# Side-chain swaps in an antibody against ribosomal protein uS9

Target, small ribosomal subunit protein uS9: MANTQYAGTGRRKVSVARVRLTPGSGKITINNRSFEEYIPAANLRAVVIQPFAVTSTDGTYDVNVNVVGGGFAGQAGATRHGIARALLQVDPDFRPALKSAGLLTRDSRMVERKKPGLKKARRASQFSKR

Starting antibody Fv: VH: QITLKESGPTLVKPTQTLTLTCTFSGFSLDTDGVQLSWIRQPPGKALEWLASILWDDLLLNNPSLKSRLTVTKDTSKNQVVLTMTNMDPVDTATYYCARRGALEPGIWAFDIWGQGTLVTVSS VL: DIQMTQSPSSLSTSVGDRVTITCRASQDIKNVLAWYQQKPGKAPKLLIYAASKLQSGVASRFSGSGSGTDFTFTISSLQPEDVATYFCQQEYDLPLTFGQGTKLEIK

The two are predicted to dock like this:
């Protein structure tokens, strides 16, 4: 209870983002830097926070992200994907809004040809780690 | 070589809907970090950002115009289309499309601009 | 919205002179500022990004400095082809906003 957190792993091309949400004021930290320090440009920051906008949860959670691989644009997409998946742990009823906005797919250009084999990465991790 | 070209009507009447097309070549909008934006300049006035469409299809609009703007893209035709409803004489401006590219890690700017198209709104 | 205020609004000077144009942001925008040149009848051209970095293919007489709220654009030695309007622009916060421009003329 004291350490309530919601986790999600997001992916975009070679970028992988491990996201942790905790109840808070909307503070975002990426790779131990502030959000604005890590991503100085507004348009790219808008990519990252899109899941909060579509679920009307802006300012409700602090976000901690560890992201690796790719450039900043790919990392922003991976982080967005991880936030969306973490929000499903907060409330499964967020799924229609997140799905309608296309935020639950790792790569929108591949949605029509690929199965969604990767769901709830934390749960799948527990199961498939061998 | 990277190019952008705006096309569409140069004269519209008040209340009509403006549709402008930006045709681009030499890059893909699906490349991470690439954005295409519409920016206008009324005669003798400052540039005004209208909208951006990002490589992952996120649309960002200027809040002052959000209800009037629609931006769509067709990557198979290398086109981005601006639709702006309920045109008024104050909307008379040169309309540009511009690419916002990643110049360095974490740094973007409008590095490629079209030549612009003047749209006059009058009876 | 972040307002970008340029000074002066116009400037007339001689070939070879040093030109200085300032831009002030209404709030801290770090270094997320670009400078553009717009010649009459033409589209803007990017000169400086990240407040101080010269875009590829741009003459070295152009430079930029500053951070936070106060920014300066400099032409070290004015050339005839530099007659244009110059704009600053911030990309730190939405909506993206431009300065009103500084019109540069030769005496």
């Amino acid at each position: 209870m004291a350490n309530t957190q919601y986790a999600g792993t997001g992916r975009r091309k070679v970028s992988v983002a491990r996201v942790r949400l905790t109840p808070g004021s909307g503070k975002i930290t990426i790779n131990n830097r502030s959000f604005e320090e890590y991503i100085p440009a507004a348009n790219l920051r808008a990519v990252v926070i899109q899941p909060f906008a579509v679920t009307s949860t802006d300012g409700t959670y602090d976000v901690n992200v560890n992201v690796v691989g790719g450039g900043f644009a790919g990392q922003a997409g991976a982080t967005r994907h991880g936030i969306a998946r973490a929000l499903l742990q907060v409330d499964p009823d967020f799924r229609p809004a997140l799905k309608s906005a296309g935020l639950l797919t790792r790569d929108s250009r591949m949605v029509e040809r690929k199965k969604p084999g990767l769901k709830k990465a934390r749960r799948a991790s527990q199961f498939s780690k061998r | 070589q990277i190019t952008l070209k705006e096309s569409g009507p140069t004269l519209v009447k008040p209340t009509q809907t403006l549709t402008l097309t930006c045709t681009f070549s030499g890059f893909s909008l699906d490349t991470d970090g690439v954005q295409l934006s519409w920016i206008r300049q009324p005669p003798g006035k400052a540039l005004e950002w209208l909208a951006s469409i990002l490589w992952d299809d996120l649309l960002l609009n200027n809040p002052s115009l959000k209800s009037r703007l629609t931006v769509t893209k067709d990557t198979s035709k290398n086109q981005v289309v601006l639709t702006m409803t309920n045109m008024d004489p104050v909307d008379t401006a040169t309309y540009y499309c511009a690419r916002r590219g990643a110049l360095e890690p974490g740094i973007w700017a409008f590095d490629i601009w079209g030549q612009g198209t003047l749209v006059t709104v009058s009876s | 919205d972040i307002q970008m205020t340029q000074s002066p609004s116009s400037l007339s000077t001689s070939v070879g002179d040093r030109v200085t144009i300032t831009c002030r942001a209404s709030q801290d925008i770090k270094n997320v500022l670009a400078w553009y040149q717009q010649k009459p009848g033409k589209a803007p051209k990017l000169l400086i990004y990240a407040a101080s970095k010269l875009q590829s293919g741009v003459a070295s007489r152009f430079s930029g400095s500053g951070s936070g709220t106060d920014f300066t654009f400099t032409i070290s030695s004015l050339q005839p082809e530099d007659v244009a309007t110059y704009f600053c622009q911030q990309e730190y916060d939405l909506p993206l906003t431009f300065g009103q421009g500084t019109k540069l003329e030769i005496k």

The site centres on the target's largely helical stretch from E36 to Q50, where nonpolar P40, A42, L44, A46 and V47 surround polar N43. It also takes in F72, A73 and the basic residues R12, K13, R80 and R109.

Antibody residues are labelled heavy or light and numbered sequentially along each chain; unlabelled residues belong to the target. All structures and binding outcomes here are computed, not measured. Each design is compared with the working design, the best so far, beginning with the starting antibody.

## The basic patch and the central helix

Design 1. What does heavy D32Y do to target engagement?

Prediction: Probably much weaker engagement. In CDR-H1, heavy D32 forms salt bridges with R12 and K13 and lies against A73. The variant has no reliable pose, plausibly because tyrosine removes the complementary charge and adds bulk.

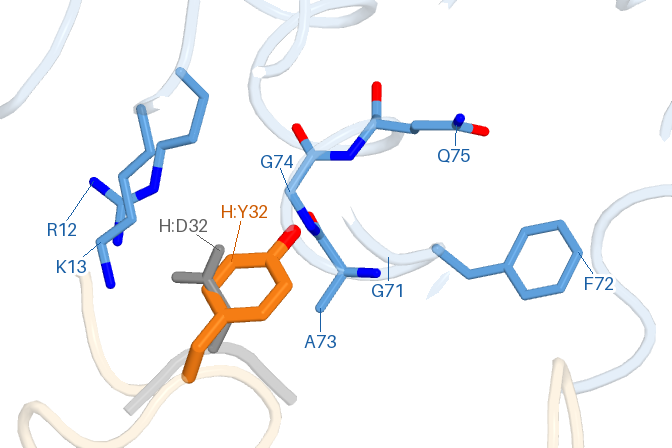
Heavy D32Y on the earlier pose, with the old side chain gray, the new one orange and target residues, including R12, K13 and A73, blue. In every panel, a dashed line is a polar contact in that particular model; the text goes by what most predictions agree on, which may be fewer bonds.

Design 2. Would heavy L60H bind better or worse than the working design?

Prediction: Far worse. Heavy L60, in CDR-H2, rests against N43 and A46. With histidine, the antibody cannot be placed confidently, suggesting that a polar ring suits this helical surface less well than leucine does.

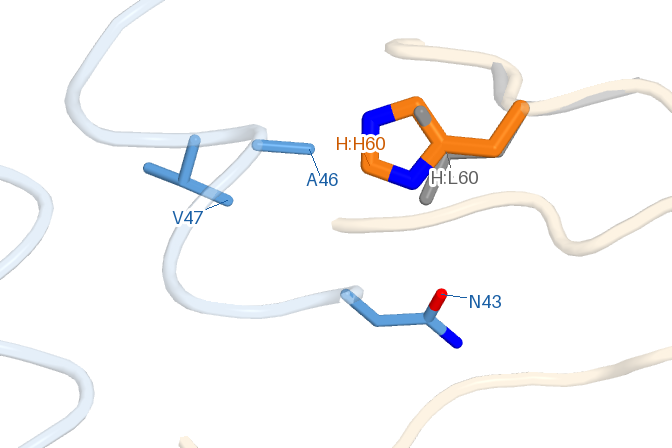
Heavy L60H on the earlier pose, beside N43, A46 and V47.

Design 3. Does heavy L60P with light Y92K/D93L outperform the working design?

Prediction: No, it falls far short. In CDR-L3, light Y92 leans on E36 and makes a backbone hydrogen bond to R45, while light D93 only grazes A42 and R45. No dependable complex emerges. Proline may distort CDR-H2, or lysine may be unwelcome near R45, but the effects cannot be separated.

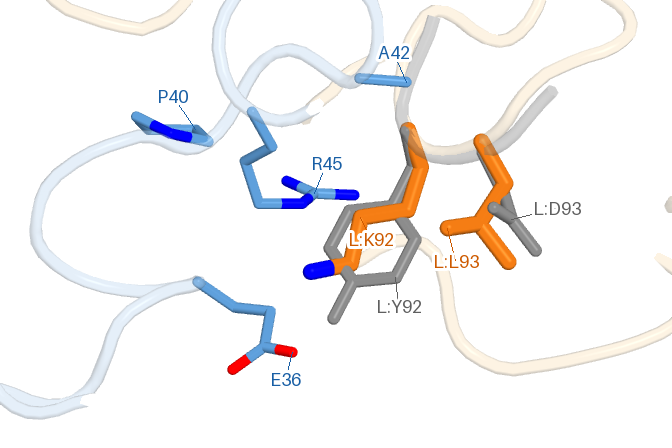
Light Y92K/D93L on the earlier pose, with E36, A42 and R45.

## Around target residues P40 to R45 and A73

Design 4. Predict the effect of heavy G33L with light L96Q.

Prediction: Probably much weaker engagement. Heavy G33 scarcely reaches A73, and light L96 has no lasting target contact, so contacts do not explain why the pose becomes uncertain. Either residue might help shape its loop.

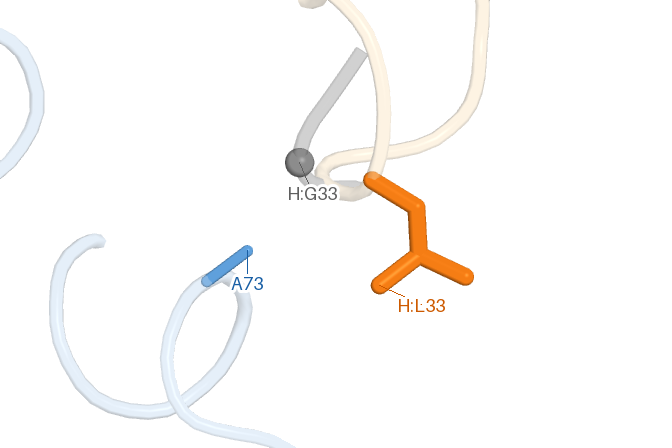
Heavy G33L on the earlier pose, near A73.

Design 5. Would heavy R100N with light V32T/D93M bind better or worse?

Prediction: Better, and all three swaps enter the working design. The pose shifts. In CDR-H3, heavy R100 presses against N43, which the shorter asparagine only brushes. Light T32, in CDR-L1, keeps valine's contact with P40, and light M93 stays at the fringe of A42 and R45. Removing a positive charge near a basic target may help, though no swap is isolated.

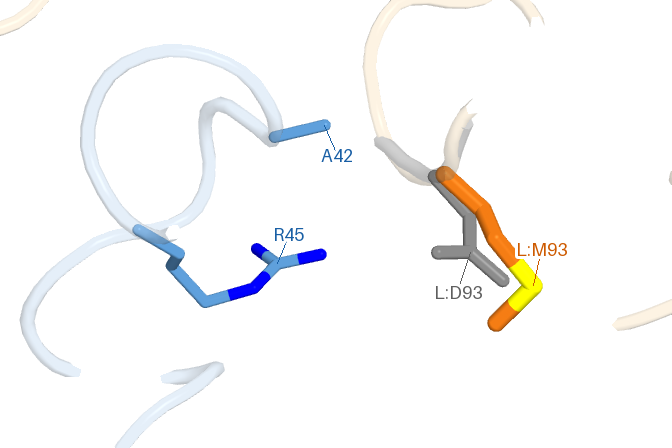
Light D93M near A42 and R45, with the old binder laid onto the new pose.

## CDR-H2 and the light-chain loops

Design 6. Is heavy L59F with light Y92L an improvement?

Prediction: No, it does far worse. Heavy L59 makes no steady target contact, whereas light Y92 meets E36 and R45. Losing the tyrosine ring is a plausible cause, but the variant gives no trustworthy pose and either swap could be responsible.

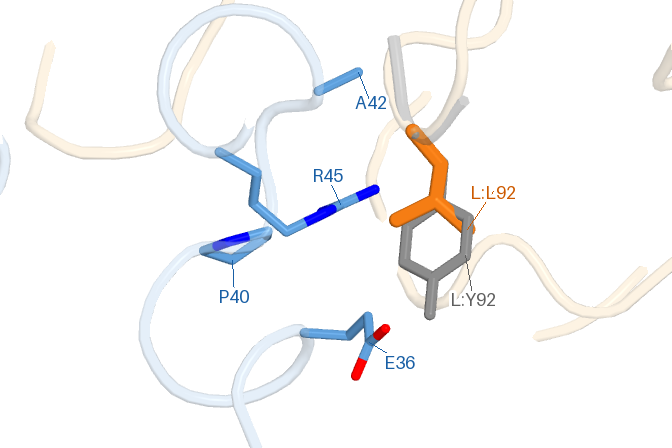
Light Y92L on the earlier pose, with E36, P40 and R45.

Design 7. How does heavy L58G/L60G affect engagement?

Prediction: It probably weakens greatly. Heavy L58 covers A46, V47 and Q50, and heavy L60 covers N43 and A46. Glycines remove that nonpolar surface and add backbone flexibility, either of which could explain the lack of a settled pose.

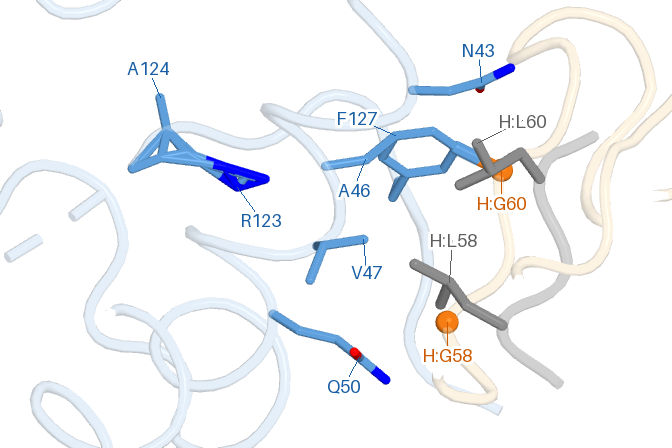
Heavy L58G/L60G with N43, A46, V47 and Q50.

Design 8. Would heavy S52H/L58A with light T32Y bind better or worse?

Prediction: Far worse. Rings replace heavy S52, just within reach of N43, and light T32, against P40. Alanine meanwhile shortens the side chain that heavy L58 lays on the helix. With no reliable pose, crowding and lost packing both remain possible.

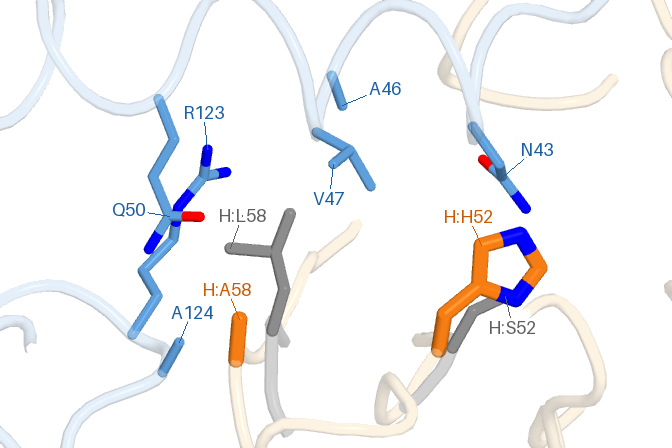
Heavy S52H/L58A on the earlier pose, with N43, A46, V47 and Q50.

Design 9. Does light Y92W outperform the working design?

Prediction: No, it underperforms by a wide margin. Tyrosine's contacts with E36 and R45 give way to an uncertain pose. Tryptophan is larger and lacks the hydroxyl, so aromatic character alone seems insufficient here.

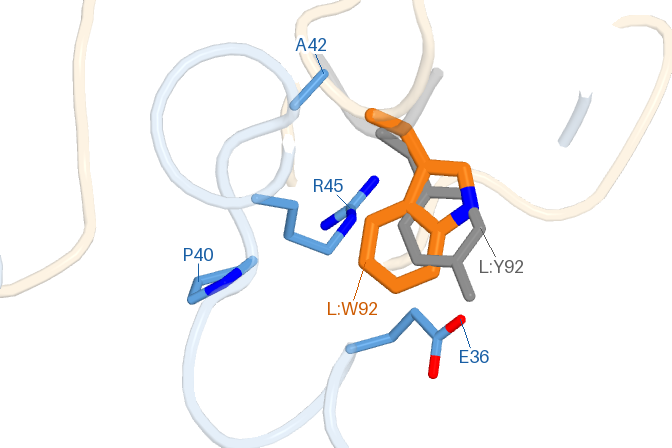
Light Y92W with E36, P40, A42 and R45.

Design 10. Predict the consequence of heavy Q35M/L58W/N61D.

Prediction: Probably weaker engagement. Heavy M35 still touches N43 but loses glutamine's hydrogen bond to it. In a shifted pose, heavy W58 leaves A46 and V47, hydrogen-bonds to Q50 and reaches V54, A101 and R122 to A124. Heavy D61 gains a salt bridge with R123, where asparagine has no steady contact, and other CDR-H2 residues meet A121 and R122. These additions apparently fail to repay the losses on the central helix.

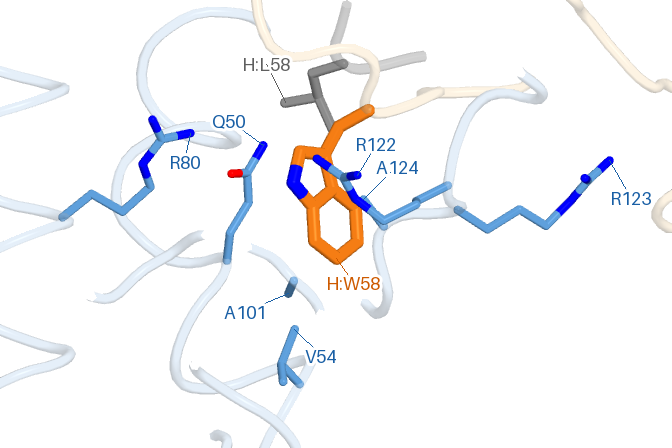
Heavy L58W with Q50, V54, A101, R122, R123 and A124.

Design 11. Would heavy L58P bind better or worse?

Prediction: Far worse. Leucine sits against A46, V47 and Q50, while the proline variant finds no convincing placement. Proline probably covers less of the helix and may also bend the loop.

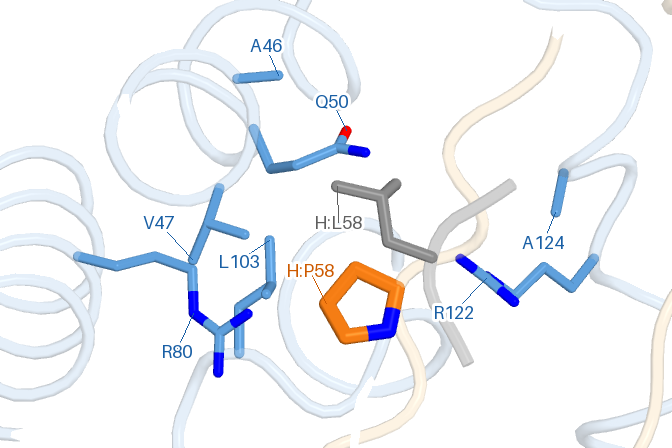
Heavy L58P with A46, V47 and Q50.

Design 12. Does heavy W55L improve on the working design?

Prediction: No, it fares far worse. Heavy W55, in CDR-H2, lies across L44 and V47, and leucine leaves the pose unresolved. In this sequence background, the smaller side chain may fill that space poorly.

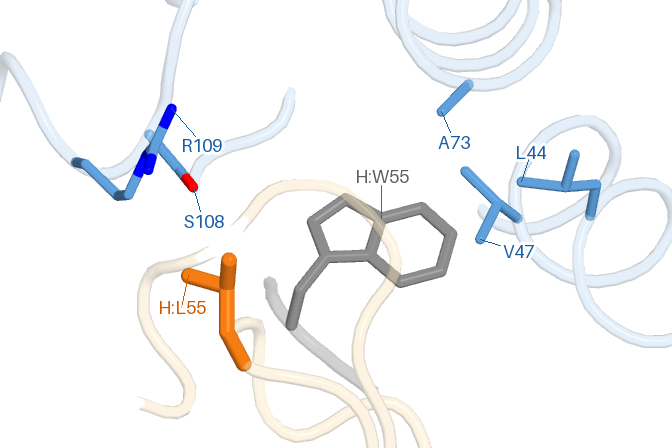
Heavy W55L with L44, V47 and A73.

## CDR-H1 and CDR-L1

Design 13. What does heavy D32Q/L59Y do to engagement?

Prediction: It probably weakens greatly. Heavy D32 now forms salt bridges with R12, K13 and R109, while heavy L59 has no regular partner. The variant cannot be positioned reliably. Lost charge would fit both this result and heavy D32Y, although the second swap may contribute.

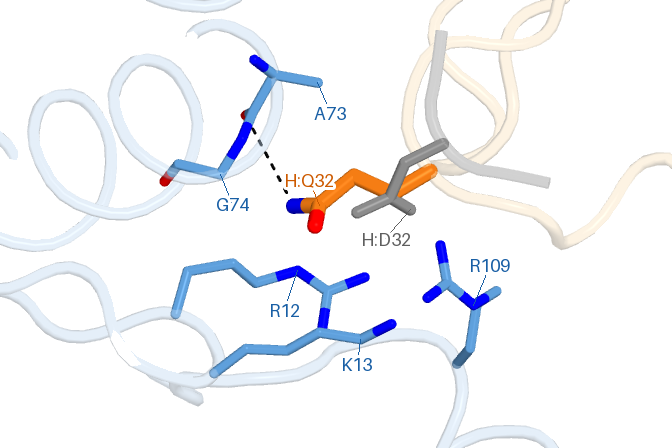
Heavy D32Q with R12, K13 and R109.

Design 14. Would light T32V bind better or worse?

Prediction: Better, so the starting valine returns to the working design. Both residues touch P40 and are similar in size. Valine has a methyl in place of threonine's hydroxyl, which likely suits proline's nonpolar ring.

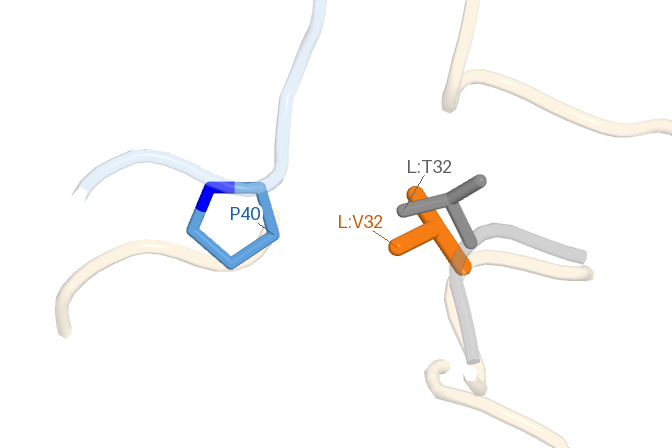
Light T32V beside P40.

## CDR-H3 and the loops around it

Design 15. Does heavy W55L/W108L outperform the working design?

Prediction: Yes, and both swaps are carried forward. Heavy L55 keeps V47 but trades L44 and A73 for R12. In CDR-H3, heavy L108 keeps L44 and adds A41. Heavy Q35 and heavy S52 gain hydrogen bonds to N43, and heavy L54 closes against it, while heavy L58 loses A46.

Two smaller side chains may let the loops settle around N43. Since heavy W55L alone does badly in design 12, its effect appears to depend on heavy W108L, the restored light V32, or both.

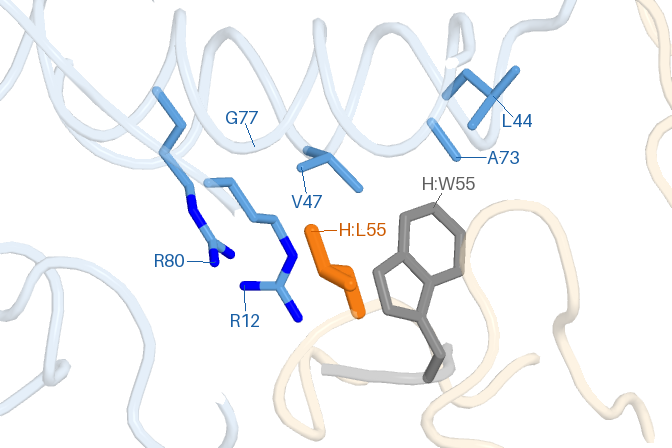
Heavy W55L with R12, L44, V47 and A73.

Design 16. Predict the effect of heavy G106I.

Prediction: Probably much weaker engagement. Heavy G106 forms a backbone-to-backbone hydrogen bond with A41, whereas isoleucine holds no steady contact. The pose shifts, parting heavy P105 from F72, heavy L108 from L44 and heavy Q35 from the N43 backbone, despite new packing at R80 and A46. Glycine likely permits a loop shape that branched isoleucine resists.

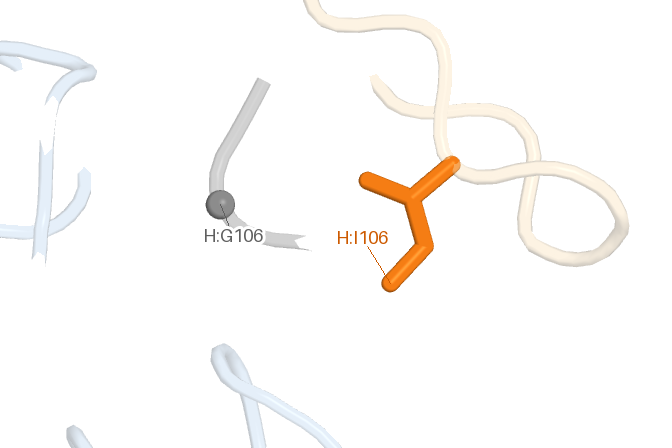
Heavy G106I, with the old binder laid onto the new pose.

Design 17. Would heavy L58E with light Y92W bind better or worse?

Prediction: Far worse. Heavy E58 keeps Q50 but loses V47. As the pose shifts, heavy L55 also leaves V47 and heavy L54 leaves N43. Light W92 retains tyrosine's contacts and adds P40. Glutamate seems a poor partner for nonpolar V47, but tryptophan is unfavorable alone in design 9 and may share the blame.

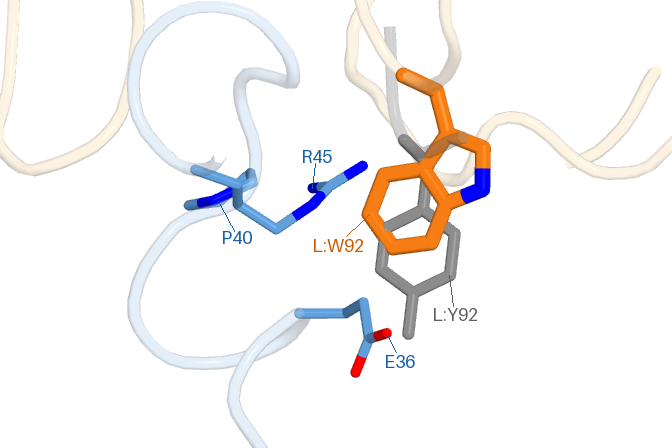
Light Y92W with E36, P40 and R45.

## The whole interface

Design 15 is the best overall, with predicted binding far better than the start. It carries heavy W55L/R100N/W108L and light D93M, and its interface is modelled with confidence.

Final antibody: VH: QITLKESGPTLVKPTQTLTLTCTFSGFSLDTDGVQLSWIRQPPGKALEWLASILLDDLLLNNPSLKSRLTVTKDTSKNQVVLTMTNMDPVDTATYYCARNGALEPGILAFDIWGQGTLVTVSS VL: DIQMTQSPSSLSTSVGDRVTITCRASQDIKNVLAWYQQKPGKAPKLLIYAASKLQSGVASRFSGSGSGTDFTFTISSLQPEDVATYFCQQEYMLPLTFGQGTKLEIK

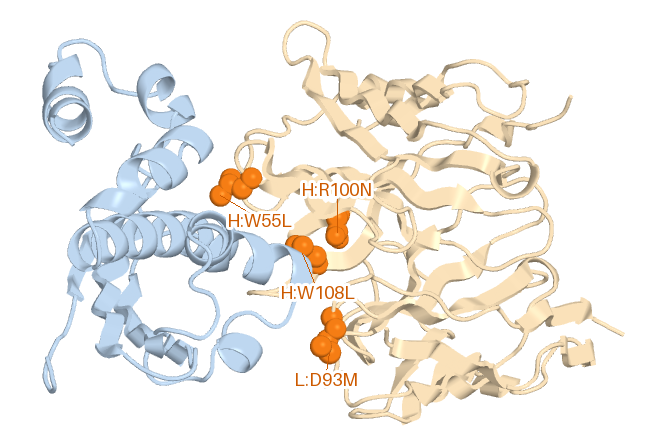
The final complex, with the target pale blue, the binder pale orange and side chains that differ from the start as orange spheres.

The predictions favor acidic residues facing the basic patch. Heavy D32 pairs with R12 and K13, supported by two positions never swapped here: heavy D30 at R109, and heavy D56 at R12 and R80.

Along the central helix, they favor leucines at heavy 58 and 60, with polar heavy Q35 and heavy S52 hydrogen-bonding to N43. From E36 to R45, they favor nonpolar light V32, tyrosine at light 92 and glycine at heavy 106. Leucines at heavy 55 and 108 are supported as a pair, as are heavy N100 and light M93.

The changes to avoid, on these predictions, are removing the charge at heavy 32, replacing the leucines at heavy 58 or 60, exchanging light Y92 even for tryptophan, and adding bulk at heavy 106.